Editing a minibinder against the McjB C-terminal domain

The target was an Actinomycetes protein containing the C-terminal domain of McjB, the microcin J25-processing protein. Its binding site combined strands, neighbouring helices and a loop.

Target sequence: MTSPCAIPPRTSVGRARVLPGIAAGIAAVLAKLPPKYLCATMEFVRGAARPAPAVVVADAREAVLAASLRCAVDGCLRLSIATALLCRFRGVWPTWRVGVRSTPFSAHAWVEADGRAIGESFPDGYYHPILTVAPRGFA

Starting 66-residue minibinder: ESIRERFYKRALDSLDDPELKERFAKIFSRAVPNPSMDFFIEMGEEMSKEELVEFVKKLLEEDEDQ

Backbone model:
Amino acid sequence: MTSPCAIPPRTSVGRARVLPGIAAGIAAVLAKLPPKYLCATMEFVRGAARPAPAVVVADAREAVLAASLRCAVDGCLRLSIATALLCRFRGVWPTWRVGVRSTPFSAHAWVEADGRAIGESFPDGYYHPILTVAPRGFA
Amino acid sequence: ESIRERFYKRALDSLDDPELKERFAKIFSRAVPNPSMDFFIEMGEEMSKEELVEFVKKLLEEDEDQ
Repeated sequence: MTSPCAIPPRTSVGRARVLPGIAAGIAAVLAKLPPKYLCATMEFVRGAARPAPAVVVADAREAVLAASLRCAVDGCLRLSIATALLCRFRGVWPTWRVGVRSTPFSAHAWVEADGRAIGESFPDGYYHPILTVAPRGFA
Repeated sequence: ESIRERFYKRALDSLDDPELKERFAKIFSRAVPNPSMDFFIEMGEEMSKEELVEFVKKLLEEDEDQ
């Protein structure tokens, strides 16, 4: 009888925690910038990075959530920025968006890959995007 | 005066139609406070008058469709 192989990721736990933590720290600073500077910074960091696959974006988002309580509790803007930064450290870029809706009047920040929001519970079209930094090939 | 109050007044002053002003005031009174909303309000401060009016009209059209 073969027990299920220990398929826990063999990724370096220390390195996995360090990079997401750094991304979260940088995101905390970036989230305080005036919007035009934040947008310009995200466009600069995105550069010509290729689109991130959905699995990569989901893994990055979960890693940020594991490394930063603030992103987990009340930080969708911070979480979305950190996720994009971590993806960029890994050589790819998600579609980063900020959007609003009227009822209730609210704003949200998230990331997309493969045409869908990653790690969000809302349906497609729920928020009207007002800011988008997409990977090369879709811009 | 807070950035929220400044944004609100500017948006109202930019709208010509009293009906739109009333509808925007109603929606804005129910705004959910969070950092993403603060970021949106700051974006609105960066918008031209024309951009702001167009955006508010789109927002109100979504409300009417619901």

On the target, the strands supplied V98, V100, A107, H128, I130 and L131, the helices P35, K36, L38 and L77, and the loop S102 to F105. All structures and binding outcomes were computed, and none had experimental backing. Each variant was built from the best design so far, the current lead, and compared with it. Edited positions always belonged to the binder.

The predicted affinity class for V32→L/M37→V was compromised. Binder V32 had formed a backbone hydrogen bond with target F105, while M37 lay against target F105, S106 and A107. The variant could not be placed reliably, and the cost could not be assigned to either edit.

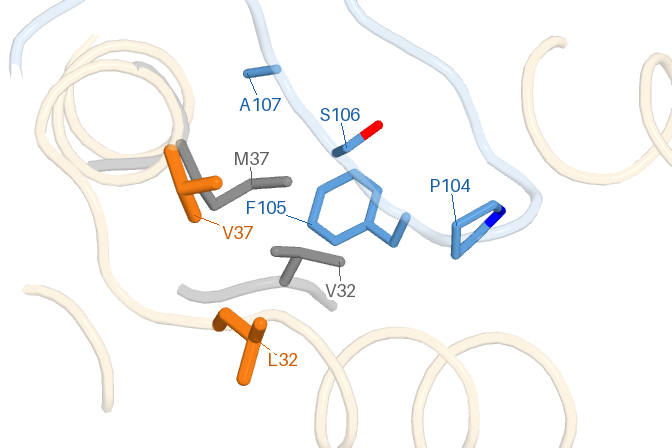
V32→L/M37→V beside target P104, F105, S106 and A107, with old side chains gray, new ones orange and target residues blue. Throughout, dashed lines are the polar contacts of just the one model drawn; the discussion ignores those that don't recur across predictions.

Here E46→H lowered predicted binding. The glutamate, in the binder's third helix, had rested on target P35 and K36 and hydrogen-bonded to the K36 backbone. Histidine may have been unable to replace that carboxylate, though the variant's docking was too uncertain to tell.

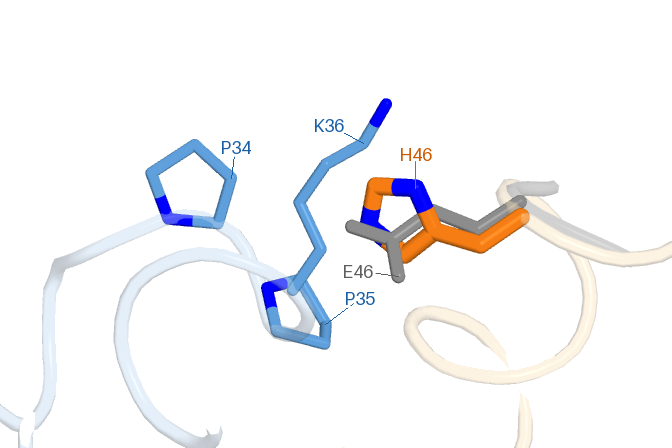
E46→H laid onto the earlier design's pose, near target P34, P35 and K36.

The variant R30→T/S36→A was classified as affinity-enhancing in the prediction and became the current lead. Arginine had only grazed target F105, whereas threonine hydrogen-bonded to its backbone and touched target P104. Alanine kept serine's contacts with target A107 and H108. The new hold on the loop was a plausible cause, but neither edit was tested alone.

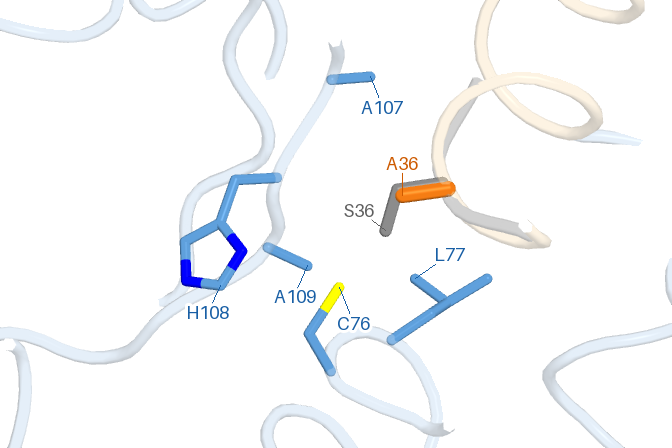
S36→A with target C76, L77, A107, H108 and A109.

The bottom line on F40→R/F55→H was far poorer predicted binding. Binder F40 had covered target V100, F105 and I130, and F55 had also met I130. No dependable pose emerged. Charged or polar groups are costly to bury, so they probably suited this hydrophobic patch badly.

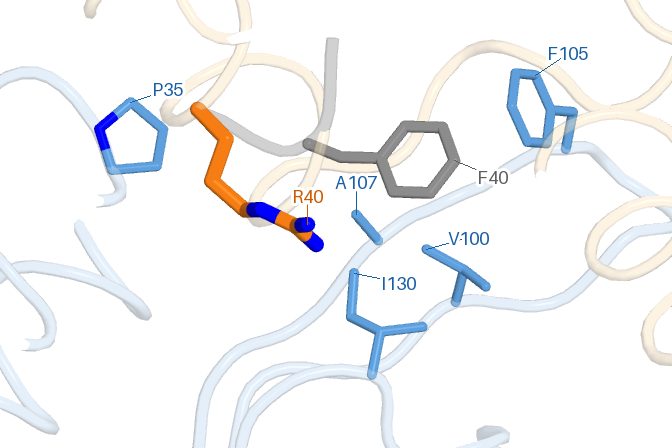
F40→R laid onto the earlier design's pose, near target V100, F105 and I130.

Once T30→Y/D63→Q/Q66→H was made, the binder was expected to grip more loosely than the current lead. The bulky tyrosine lost threonine's hydrogen bond to target F105. Q63 kept a backbone bond to target S102 but lost the bond to T103, and H66 gave up one to target R101. Any of these losses could have contributed.

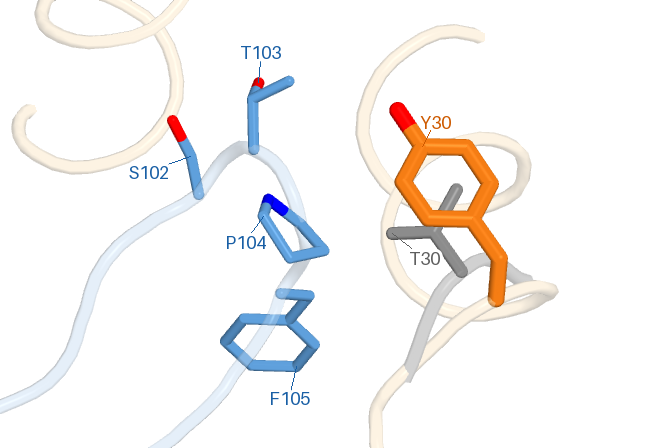
T30→Y beside target S102, T103, P104 and F105.

For I27→N/D63→S, computed affinity was compromised. Asparagine kept isoleucine's contacts and added a hydrogen bond to the target S102 backbone, but serine lost aspartate's bonds to target S102 and T103. Binder V32 also lost its backbone pairing with target F105. The added bond apparently could not offset the wider disturbance.

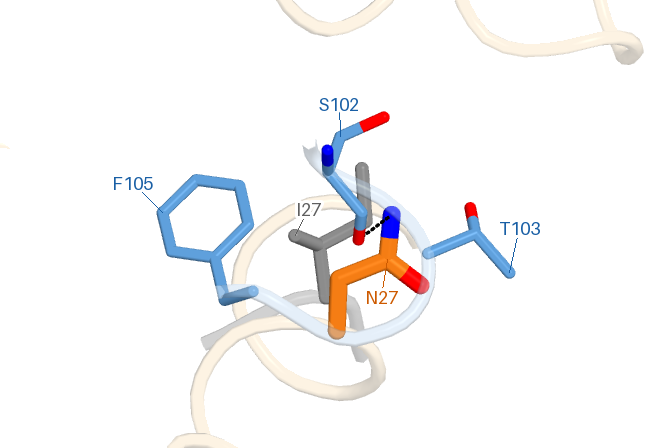
I27→N beside target S102, T103 and F105.

Here E62→L/D63→E raised modelled binding, and both edits were carried forward. Leucine settled against target H128, which glutamate had only brushed, and binder K58 joined it. E63 lost the bonds to target S102 and T103, while binder Q66 gained one to the T103 backbone. Aspartate's bonds were therefore dispensable in this setting, perhaps offset by nonpolar packing against the histidine.

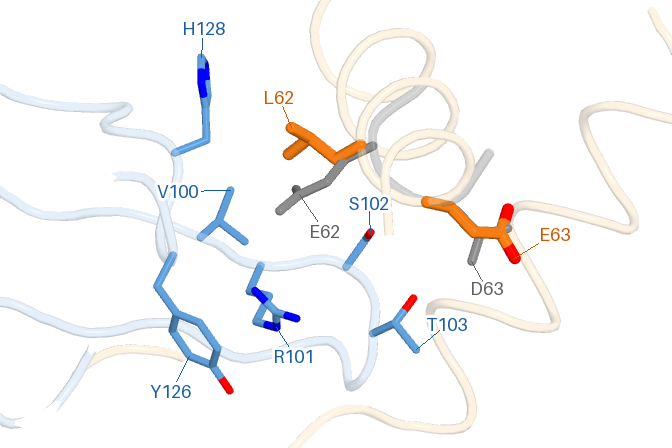
E62→L/D63→E with target R101, S102, T103, Y126 and H128.

The prediction classed F40→I as affinity-enhancing, making this variant the current lead. Phenylalanine had touched target V100, F105 and I130. Isoleucine sat against V98 and V100, and binder F55 regained a contact with target I130 lost in the previous step. The smaller, branched side chain probably fitted the strands better while keeping the patch hydrophobic.

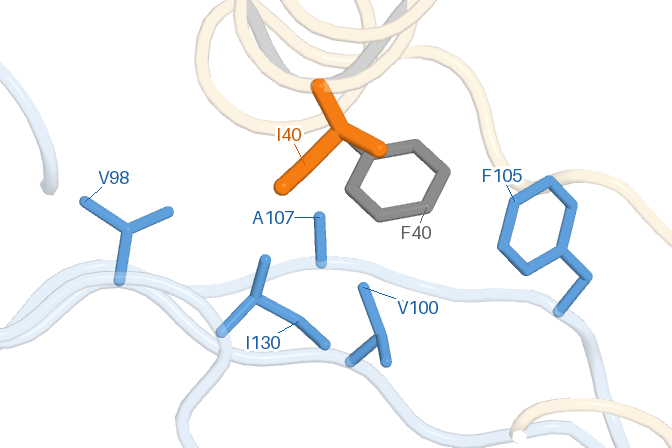
F40→I among target V98, V100, F105, A107 and I130.

For A36→G/M43→G, the bottom line was poorer computed binding. Alanine had leaned on target A107 and H108, and methionine on target P35 and I130, but the glycines hardly reached the surface. Binder E42 and E46 also lost contact with target P35. Glycine removes packing surface and destabilizes helices, and either effect could have mattered.

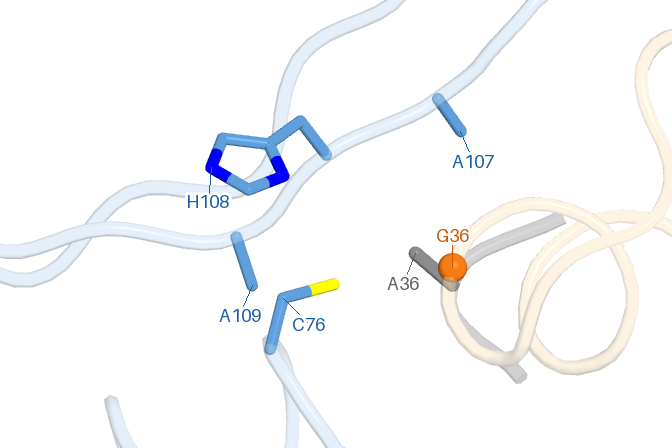
A36→G with target C76, A107, H108 and A109.

With S14→L made, the binder was predicted to grip about as tightly as the current lead, which stayed in place. Neither side chain at this first-helix position made lasting contact with the target, consistent with the neutral result.

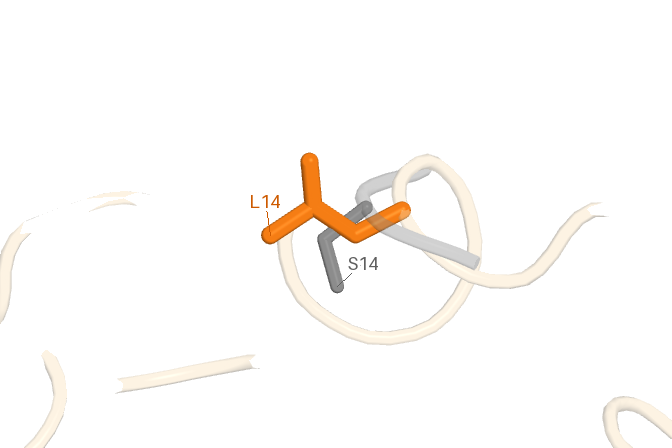
S14→L, with no target residue close enough to be drawn.

The predicted affinity class for E42→R was essentially unaltered, and the edit was not kept. Arginine preserved glutamate's contact with target P35 and added hydrogen bonds to the backbone of target A31 and L33. Such bonds compete with water and restrain a flexible side chain, which may have cancelled their benefit.

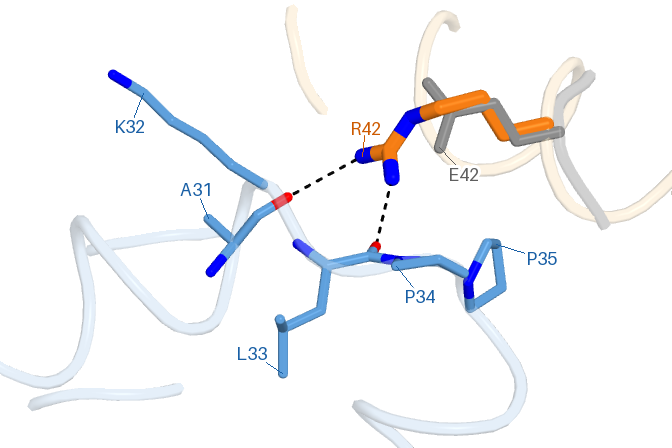
E42→R beside target A31, K32, L33, P34 and P35.

Here V32→S/M43→R kept modelled binding roughly steady, leaving the current lead unchanged. Serine gave up valine's packing and its backbone bond to target F105. Arginine stayed on target P35 and exchanged I130 for L131, perhaps using its hydrocarbon stem as methionine would. The contacts did not explain why the losses were tolerated.

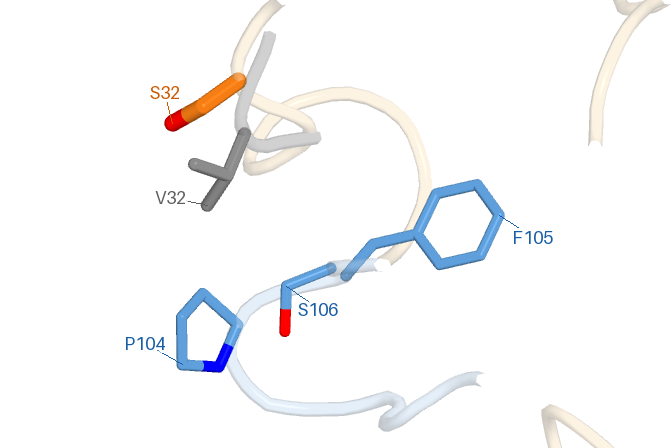
V32→S beside target P104, F105 and S106.

The variant A36→D/E46→T/Q66→G was classified as strongly affinity-reducing in the prediction. Aspartate gained a hydrogen bond to the target L77 backbone, but put a charge where a small nonpolar group had fitted. T46 lost glutamate's hold on target P35 and K36, and G66 let go of target T103. The large drop may have combined several penalties.

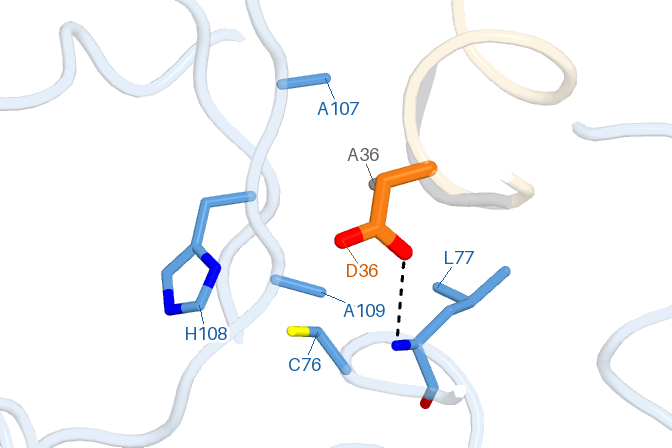
A36→D with target C76, L77, A107, H108 and A109.

The bottom line on F39→L/I40→L/F55→Q was poorer predicted binding. Binder F39 had spanned target P35, L38, L77, V98 and L131, whereas L39 no longer reached V98 or L131. L40 touched those residues and target I130 but left V100, and Q55 made no lasting contact. Thinner hydrophobic coverage was a likely cause.

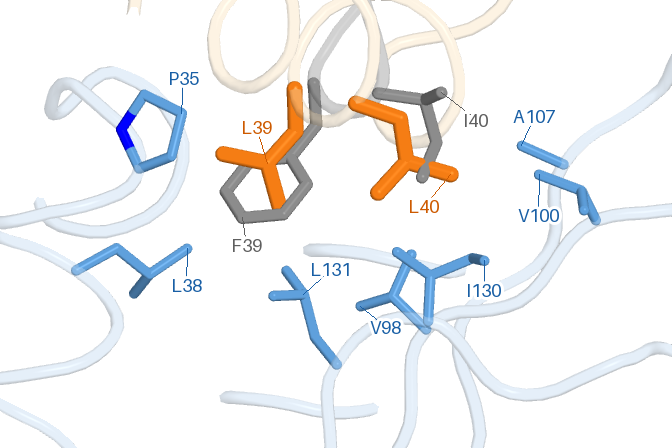
F39→L/I40→L among target P35, L38, V98, V100, I130 and L131.

Once M43→Q/E46→D was made, the expected grip was looser than the current lead's. Glutamine touched target P35 and L131, as the tolerated arginine had. Aspartate, a carbon shorter than glutamate, lost the packing on target P35 and the bond to the K36 backbone. Insufficient reach at position 46 therefore seemed the likelier explanation.

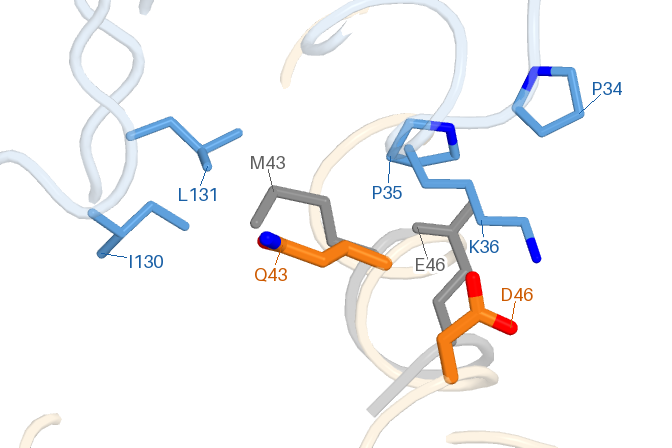
M43→Q/E46→D with target P34, P35, K36, I130 and L131.

For K26→R/I41→Y/M43→L, the computed affinity class was improved, and the edits were kept. Position 26 remained off the interface, Y41 skimmed target F105, and leucine held target P35 while trading I130 for L131. Binder I40 gained contact with target A107, and F55 with target V100. Better hydrophobic packing may have helped, but no single edit could be credited.

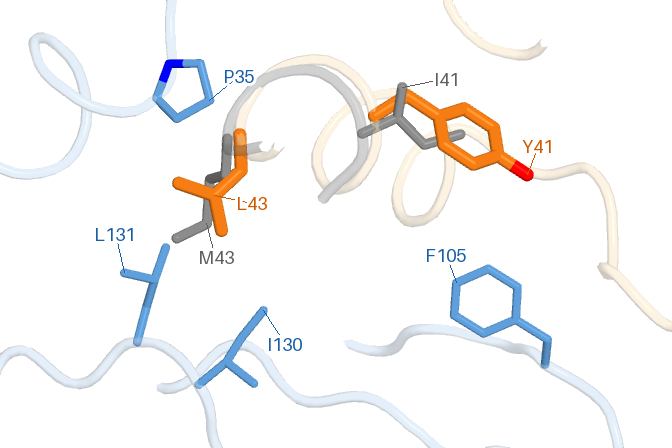
I41→Y/M43→L with target P35, F105, I130 and L131.

This variant was the best overall, with a confidently modelled interface and far better predicted binding than the start. It carried K26→R/R30→T/S36→A/F40→I/I41→Y/M43→L/E62→L/D63→E.

Final sequence: ESIRERFYKRALDSLDDPELKERFARIFSTAVPNPAMDFIYELGEEMSKEELVEFVKKLLELEEDQ

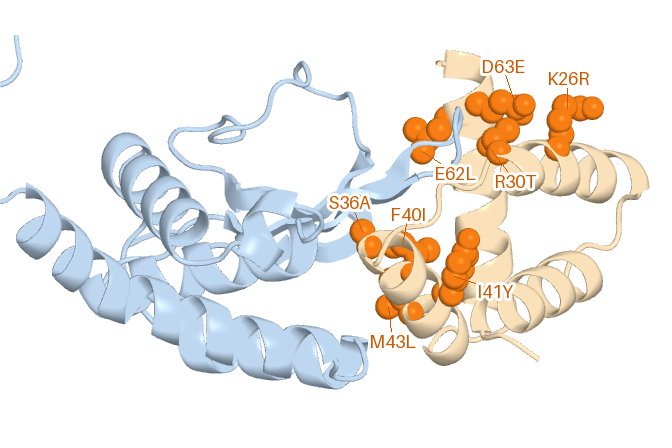
The whole final complex, with the target pale blue, the binder pale orange and side chains that differ from the start as orange spheres.

The predictions favored a hydrophobic centre on the binder: aromatic F39 bridging the target's helices and strands, branched I40 on target V100, L43 on target P35 and L131, and F55 and L59 against target V100 and F105. Around it they favored small A36 against target A107, a glutamate at 46 long enough to reach the target K36 backbone, and L62 on target H128. The target's F105 loop was held by nonpolar binder residues, including I27, F28 and M37, and by a hydrogen bond from T30.

The predictions disfavored variants with polar or charged groups at binder positions 40 and 55, a smaller residue at 39, glycines in the third helix, aspartate at 36, or a replacement for E46. Most of these lessons came from combined edits, with only F40→I and E46→H isolating a gain or a loss. Extra hydrogen bonds alone did not guarantee stronger predicted binding.